The starting design is a 67-residue minibinder whose second and third helices lie across the β-sheet of its target, a DUF2294 domain-containing protein from Solirubrobacterales.

Target sequence: MSSAQPAAPDRGSPRSAIANAVVRLHAEHYGRGPTRARAHLGDDHVLVVLEDVLTVAERTLVRHGHGDKVKAARESFNDALRGEFVAAVEGIIGRRVRACLCQLHLEPEVAMELFMLEPAA

Starting binder sequence: MDEELEERVRETLERIADESEDFRSFMKRAIEFYKEFFSDNEDIEDEEIFADLLPEAVKEFLRRRRR

Co-folded model of the target and the binder:
């Protein structure tokens, strides 16, 4: 019934490269990256799921009732960095990204970055 | 094997899309469902089912709103 524990990442996998690039971009601009990131690739999309995203300072603000400001700041930051996220994904998979849809949720603390790919043409 | 799970995830995401006013609300609820359904001890293979179906729901959400 249950499958074996997760296998090693795919060899030469764009999944790992994308997850690492996204984590590095977060770390570069926030000083700290999410501690868990997984990339999922499909025929027309890339979904990156990020957990443990908030810095200590941000978590302190959330605890003191300022979660709305933390969320808004993260959304502005993601909006400002959208081009860098898109460029990293395009460079890794060799396909154009037609949309980047990012959402951070605080409880539970999860961020999802969805990259919709242009059809091969 | 996982047809029941896949169907439940698809139906839930479609319901969320129908009930959501905008993309932000849709994604907020999709993330809540993700964590509720795939708790810390969930199988990674089950997570991939969600990951495959979420983009389909997003496309349907956006297509529906163009009417």
């Amino acid at each position: 019934m249950s499958s074996a524990q997760p296998a090693a990442p795919d060899r030469g996998s764009p999944r790992s490269a994308i997850a690492n690039a996204v984590v590095r971009l977060h770390a570069e601009h926030y000083g700290r990256g999410p501690t868990r990131a997984r990339a999922h690739l499909g025929d027309d999309h890339v979904l990156v799921v990020l957990e443990d995203v908030l810095t200590v300072a941000e978590r302190t603000l959330v605890r003191h009732g300022h979660g709305d400001k933390v969320k808004a700041a993260r959304e502005s930051f993601n909006d400002a960095l959208r081009g860098e996220f898109v460029a990293a994904v395009e460079g890794i998979i060799g396909r154009r990204v037609r949309a980047c849809l990012c959402q951070l949720h605080l409880e539970p603390e999860v961020a999802m970055e969805l990259f919709m790919l242009e059809p091969a043409a | 094997m996982d047809e029941e799970l896949e169907e439940r995830v698809r139906e839930t995401l479609e319901r969320i899309a129908d009930e959501s006013e905008d993309f932000r609300s849709f994604m907020k609820r999709a993330i809540e469902f993700y964590k509720e359904f795939f708790s810390d001890n969930e199988d990674i293979e089950d997570e991939e089912i969600f990951a495959d179906l979420l983009p389909e729901a997003v496309k349907e959400f956006l297509r529906r709103r163009r009417r």

All structures here are modeled, so every effect on binding is a prediction rather than a measurement. On binder helix 2, Met27, Ile31 and Tyr34 gather around target Met112, while Leu54, Pro55 and Val58 on helix 3 cover target Leu47, His45 and Leu114. Salt bridges surround this largely nonpolar center, reaching target Arg15, Arg38, Asp44, Glu51 and Glu75. Each round makes replacements in the working design, the best binder so far.

Round 1 tries Ile31Leu, which is predicted to impair binding severely. The isoleucine sits among target Gln103, His105, Val110 and Met112, whereas the leucine variant cannot be placed reliably on the target. Moving the side chain's branch point may spoil the fit among these particular neighbors, though there are no new contacts to confirm that.

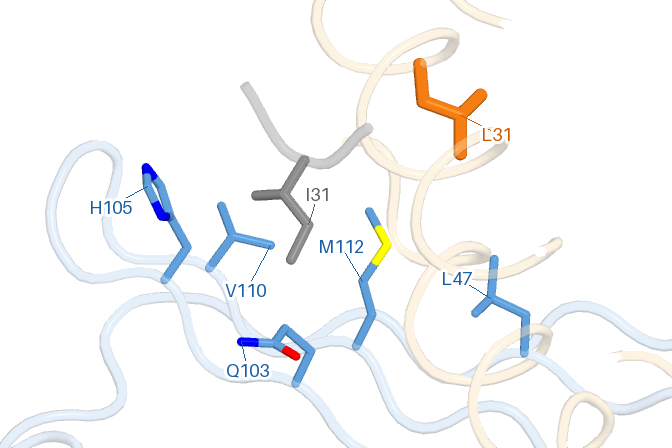
Ile31Leu is overlaid on the earlier pose, with the old side chain gray, the new one orange and target residues, including Gln103, His105 and Met112, blue. Throughout, dashed lines are the polar contacts of just the one model drawn; the text counts only contacts that most of the models share.

Round 2, Thr12Val/Ile31Lys, is expected to give a much weaker binder. Again no dependable binding arrangement emerges. Burying a charge near target Val110 and Met112 is the likely cost, since binder Thr12 lies outside the interface, but the two replacements are not tested separately.

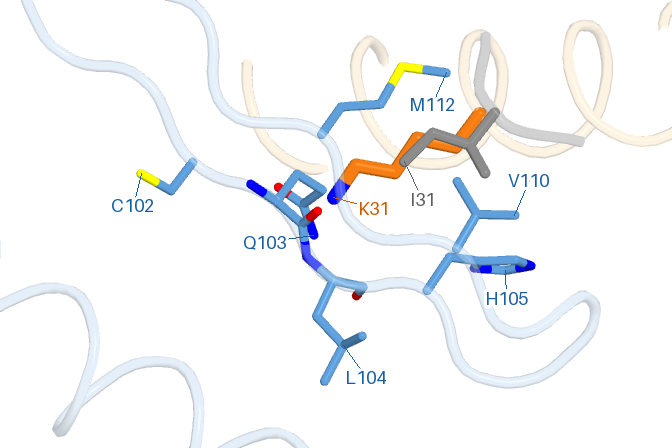
Ile31Lys is overlaid on the earlier pose beside target Gln103, His105, Val110 and Met112.

In round 3, Glu48Gly leaves computed binding about the same. The glutamate's salt bridge to target Arg15 disappears, and glycine only grazes target His40. That ion pair seems to contribute little, and the starting design stays in place.

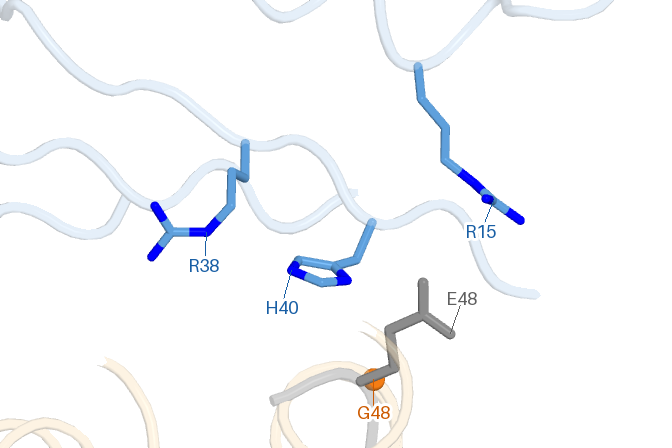
Glu48Gly is shown with target Arg15, Arg38 and His40.

Phe23Tyr, in round 4, makes no appreciable difference to predicted binding. Phenylalanine rests on target Leu101, while tyrosine makes only glancing contact with target Leu101 and Gln103. The added hydroxyl finds no steady hydrogen bond, and Phe23 is retained.

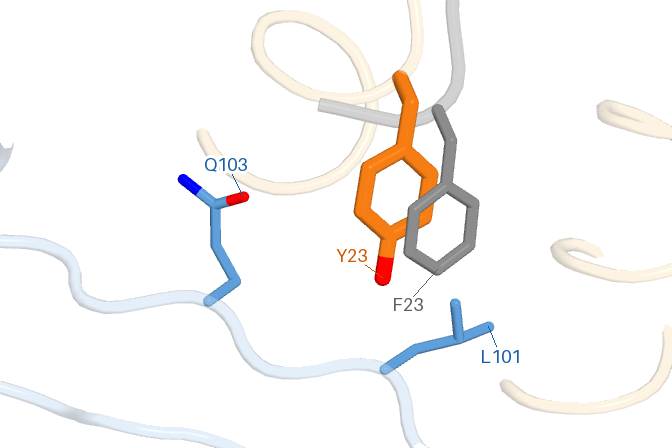
Phe23Tyr is shown beside target Leu101 and Gln103.

Round 5 introduces Pro55Ala/Arg64Lys, and predicted binding is stronger. Proline touches target His45 and Leu114, and alanine keeps only His45. Binder position 64 has no lasting contact with either side chain. The contacts do not explain the gain, but alanine can make a helical backbone hydrogen bond that proline cannot, so helix 3 may be better formed. Both replacements enter the working design.

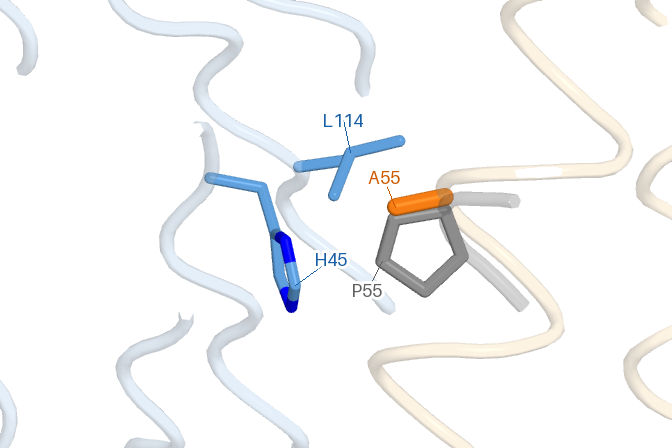
Pro55Ala is shown with target His45 and Leu114.

With Phe38Met in round 6, computed binding goes down. Neither side chain engages the target steadily, so the cause is probably indirect. The aromatic ring may brace the binder's own helices better than a flexible methionine does, and Phe38 stays.

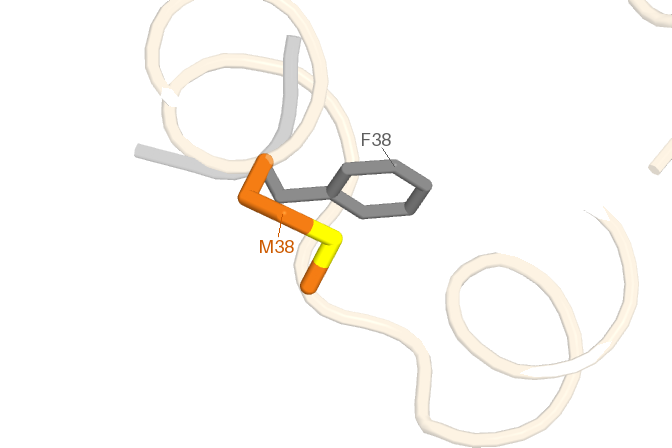
Phe38Met is shown with no target residue close enough to draw.

Round 7 makes Tyr34Thr, and predicted binding is far weaker. In the working design, this helix 2 tyrosine lies against target Val49 and Met112 and hydrogen bonds to target Arg38. The variant has no trustworthy placement and is dropped. Threonine also carries a hydroxyl, but is presumably too short to cover the nonpolar patch or reach the arginine.

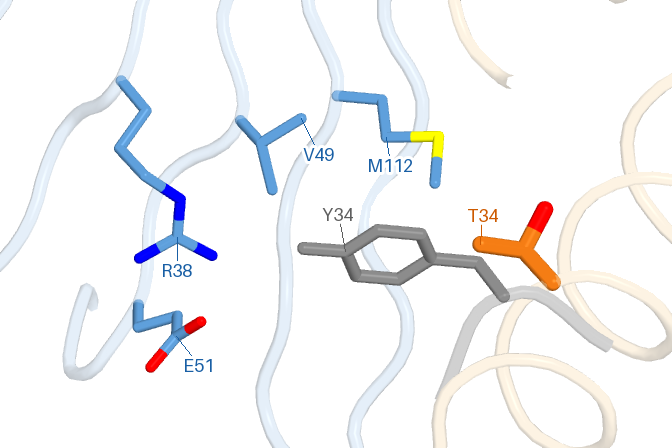
Tyr34Thr is shown with target Arg38, Val49, Glu51 and Met112.

In round 8, Lys35Val is predicted to improve binding greatly. Lysine forms a salt bridge with target Glu51 and lies along target Pro108 and Val110. Valine gives up the bridge, keeps both nonpolar contacts and adds target His105, which binder Glu32 releases. Elsewhere, binder Arg24 gains a backbone hydrogen bond with target Gln103, and binder Ile31 and Leu54 reach target Ala111 and Leu114, respectively. A compact hydrophobic group appears to suit this patch better than a charge, perhaps letting the whole binder settle. Val35 is carried forward.

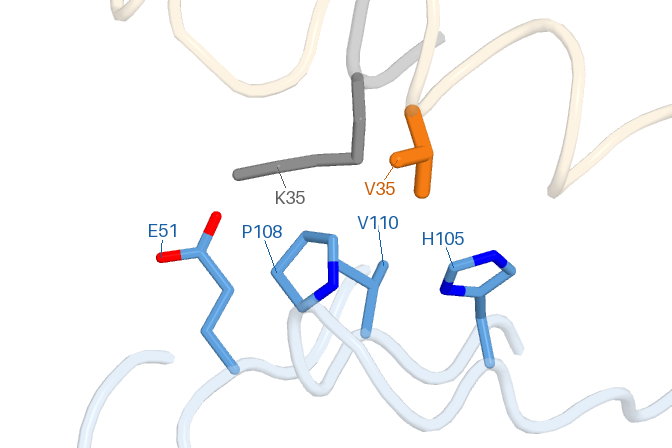
Lys35Val is shown with target Glu51, His105, Pro108 and Val110.

Round 9 combines Lys28Asp/Ile31Leu/Tyr34Leu/Glu48Asp, and computed binding goes down sharply. The binder shifts, with Asp28 hydrogen bonding to target Gln103 and Asp48 pairing with target Arg38. However, Leu31 lacks the isoleucine's contacts with target Val110 and Ala111, and Leu34 keeps none of the tyrosine's. Losing the ring is a plausible main cause, given round 7, although this combination cannot isolate it. Nothing is adopted.

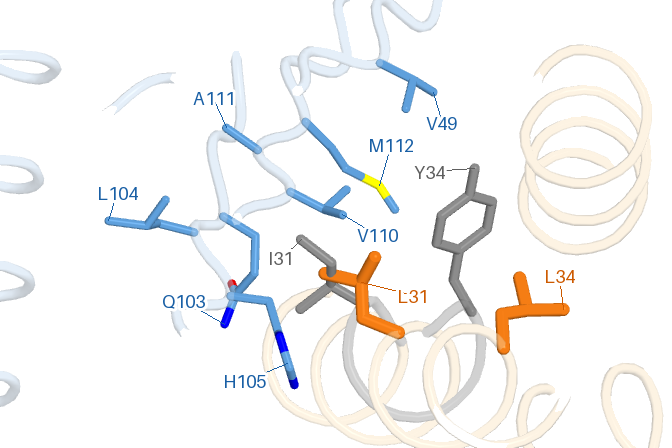
Ile31Leu/Tyr34Leu is shown with target residues including Val49, Gln103, Val110 and Met112.

Round 10 combines Ile31Leu/Val35Ile/Ile44Asp/Lys59Arg, and the result is expected to be a stronger binder. Leu31 exchanges target Ala111 for Leu104 and holds its other contacts, while Ile35 covers the same patch as valine. Binder position 44 goes from touching target His40 to a salt bridge with target Arg15. Arg59 preserves the bridge to the target's own Asp44 but leaves target Met116. Binder Glu42 now pairs with target Arg38, at the price of approaching the like charge of target Glu51, and some packing is lost, including binder Phe50 against target Met112.

All four replacements join the working design, and none can be credited alone. The leucine that was so damaging in round 1 is tolerated here, possibly because position 35, one helical turn away, has changed.

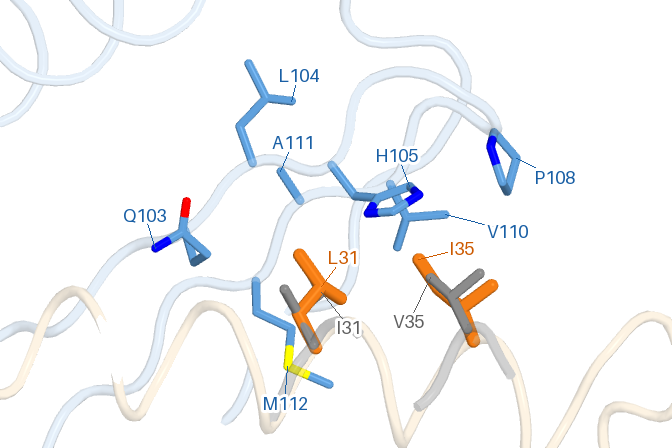
Ile31Leu/Val35Ile is shown with target residues including Leu104, His105, Pro108 and Val110.

Leu31Asn/Ile35Ala/Glu42Leu/Arg59Met, in round 11, is predicted to impair binding heavily. The binder takes up a different position, with Asn31 hydrogen bonding to target Thr55 and Met59 meeting target Lys69. Ala35 and Leu42 have no steady partners, and the bridges from positions 42 and 59 to target Arg36, Arg38 and Asp44 are gone. Removing nonpolar bulk and complementary charges together probably leaves too little to hold the original site. The variant is set aside.

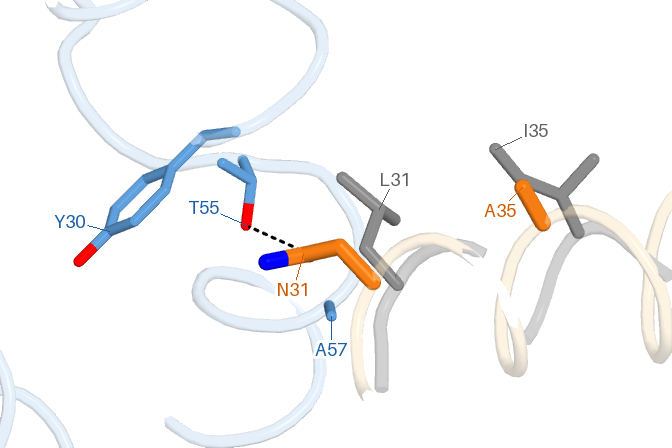
Leu31Asn/Ile35Ala is shown near target Tyr30, Thr55 and Ala57, with the old binder overlaid on the new pose.

Round 12 tests Arg24Asn, and predicted binding is essentially unchanged. Arginine bridges to target Glu75 and Asp79. Asparagine loses both, but keeps the backbone hydrogen bond with target Gln103 and adds another hydrogen bond to that residue. The new bond may offset the loss, or the bridges may be worth little. Arg24 remains.

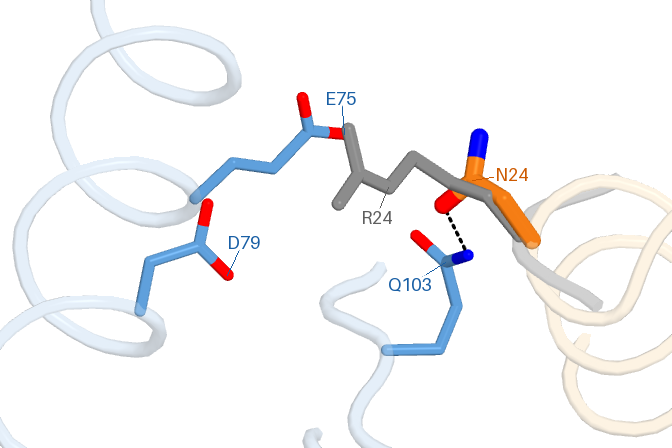
Arg24Asn is shown with target Glu75, Asp79 and Gln103.

In round 13, Lys28Glu/Glu32Lys/Glu47Arg/Arg59Lys is expected to make a weaker binder. Glu28 finds a salt bridge with target Lys71, Lys32 leans on target His105, and Lys59 still pairs with target Asp44. At binder position 47, however, a salt bridge to target Arg38 becomes a close approach of positive charges, and binder Tyr34 loses its hydrogen bond to the same arginine. That repulsion is the likeliest explanation, though it is not tested alone. The working design stands.

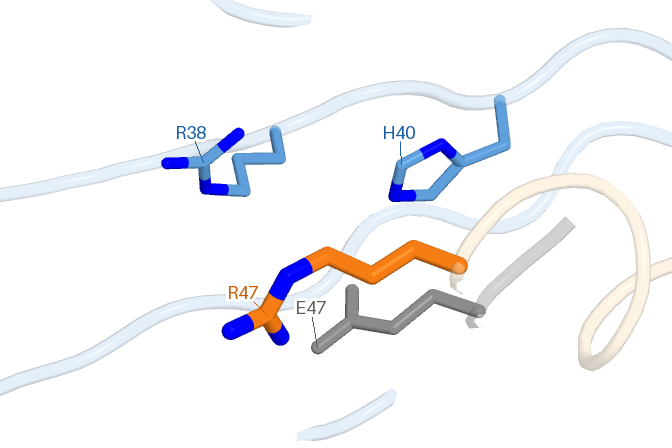
Glu47Arg is shown beside target Arg38 and His40.

Round 14 brings Lys28Arg/Leu31Met/Glu42Asp/Glu47Ser, and predicted binding is much weaker. Met31 keeps all the leucine's partners and adds target Ala111, while Arg28 only brushes target Gln103. The shorter Asp42 reaches target Arg38 but no longer Arg36, and Ser47 offers Arg38 a hydrogen bond in place of a salt bridge. Binder Arg24 also loses its backbone bond with target Gln103, and binder Met27 leaves target Leu101. These scattered losses may add up despite some new ion pairs, and the set is not kept.

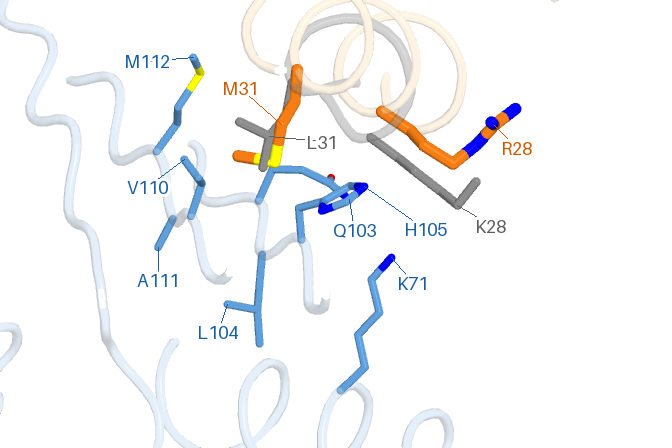
Lys28Arg/Leu31Met is shown with target residues including Lys71, Gln103, His105 and Met112.

With Ala51Val in round 15, computed binding goes down steeply. The helix 3 alanine sits against target Leu47, and valine touches target His40 as well. Meanwhile binder Glu42 and Asp44 lose their bridges to target Arg38 and Arg15, respectively, although binder Glu48 picks up Arg15. The bulkier branched side chain may act as a wedge that displaces the start of the helix and the adjoining loop. Ala51 is retained.

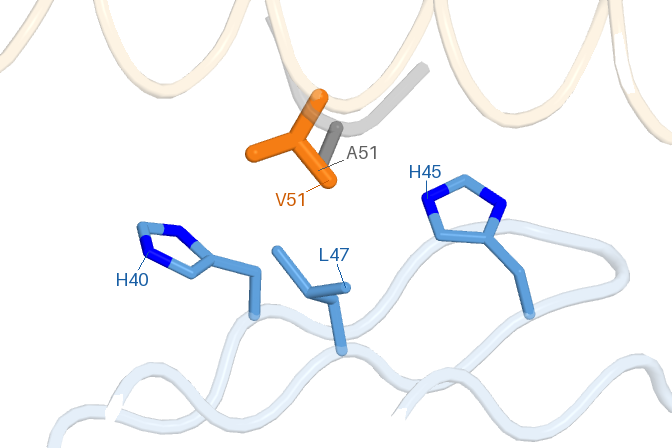
Ala51Val is shown with target His40, His45 and Leu47.

Round 16, Arg63Ala, has no clear effect on predicted binding. Near the end of helix 3, neither residue makes lasting contact with the target, which is consistent with the charge being dispensable. The replacement is not carried forward.

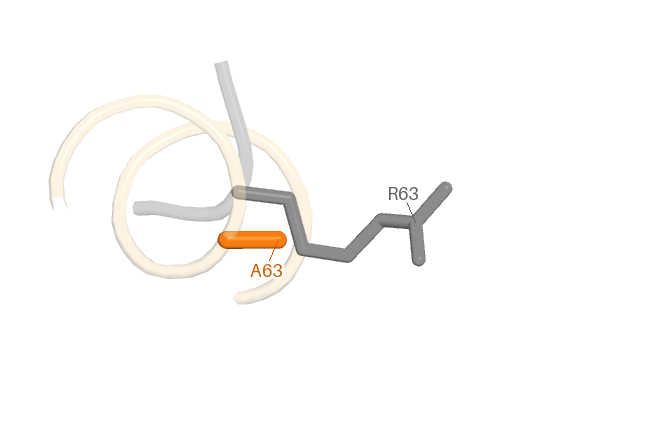
Arg63Ala is shown with no target residue near enough to include.

In round 17, Glu7Arg leaves computed binding roughly where it was. This helix 1 position is outside the interface before and after, so reversing its charge apparently matters little. Glu7 stays.

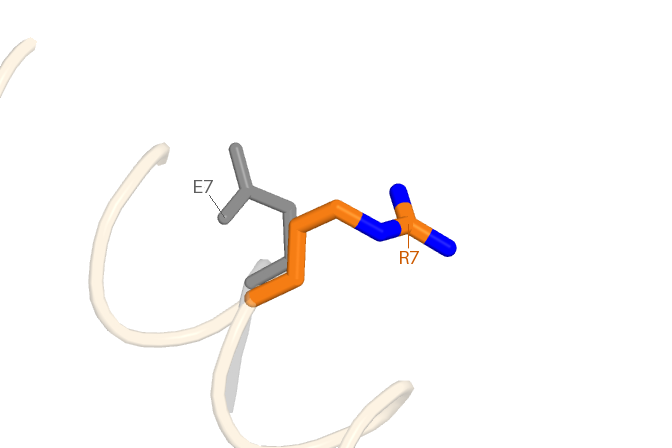
Glu7Arg is shown without target residues, as none lies nearby.

The best design overall is the working design from round 10, which is expected to be a far stronger binder than the start and has a confidently modeled interface. Relative to the start, it carries Ile31Leu/Lys35Ile/Ile44Asp/Pro55Ala/Lys59Arg/Arg64Lys.

Final binder sequence: MDEELEERVRETLERIADESEDFRSFMKRALEFYIEFFSDNEDDEDEEIFADLLAEAVREFLRKRRR

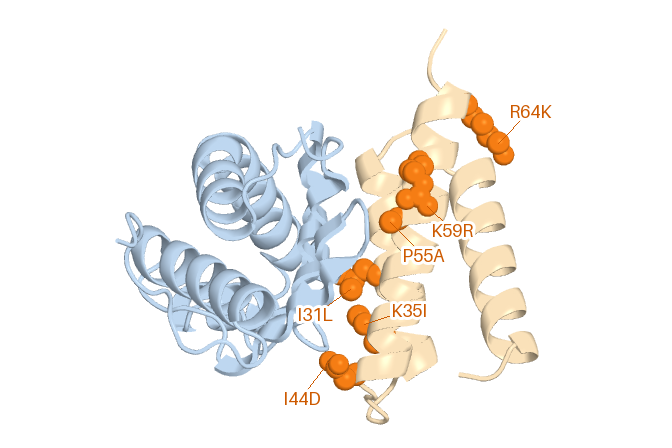
The final complex is shown with the target pale blue, the binder pale orange and the side chains that differ from the start as orange spheres.

The predictions favor a binder that lays well-fitted nonpolar side chains across the target's sheet. On binder helix 2, that means tyrosine at 34 to span target Val49, Met112 and Arg38, and valine or isoleucine at 35 against target His105, Pro108 and Val110, the site of the clearest single gain. Position 31 calls for isoleucine or leucine, with the choice apparently depending on the surrounding sequence. On helix 3, the favored pattern is a small alanine at 51, probably alanine over proline at 55, and Leu54 and Val58, never varied here, covering target Leu114.

Around that center, the models favor acidic binder residues at 42, 44 and 47 facing target Arg15, Arg36 and Arg38, and a basic one at 59 facing target Asp44, though this evidence comes from combined replacements. Binder positions 7, 23, 24, 48 and 63 tolerate the single replacements tried without benefiting. The predictions argue against polar or charged residues at 31, removing the ring at 34 or 38, adding bulk at 51, and pointing a positive charge at target Arg38.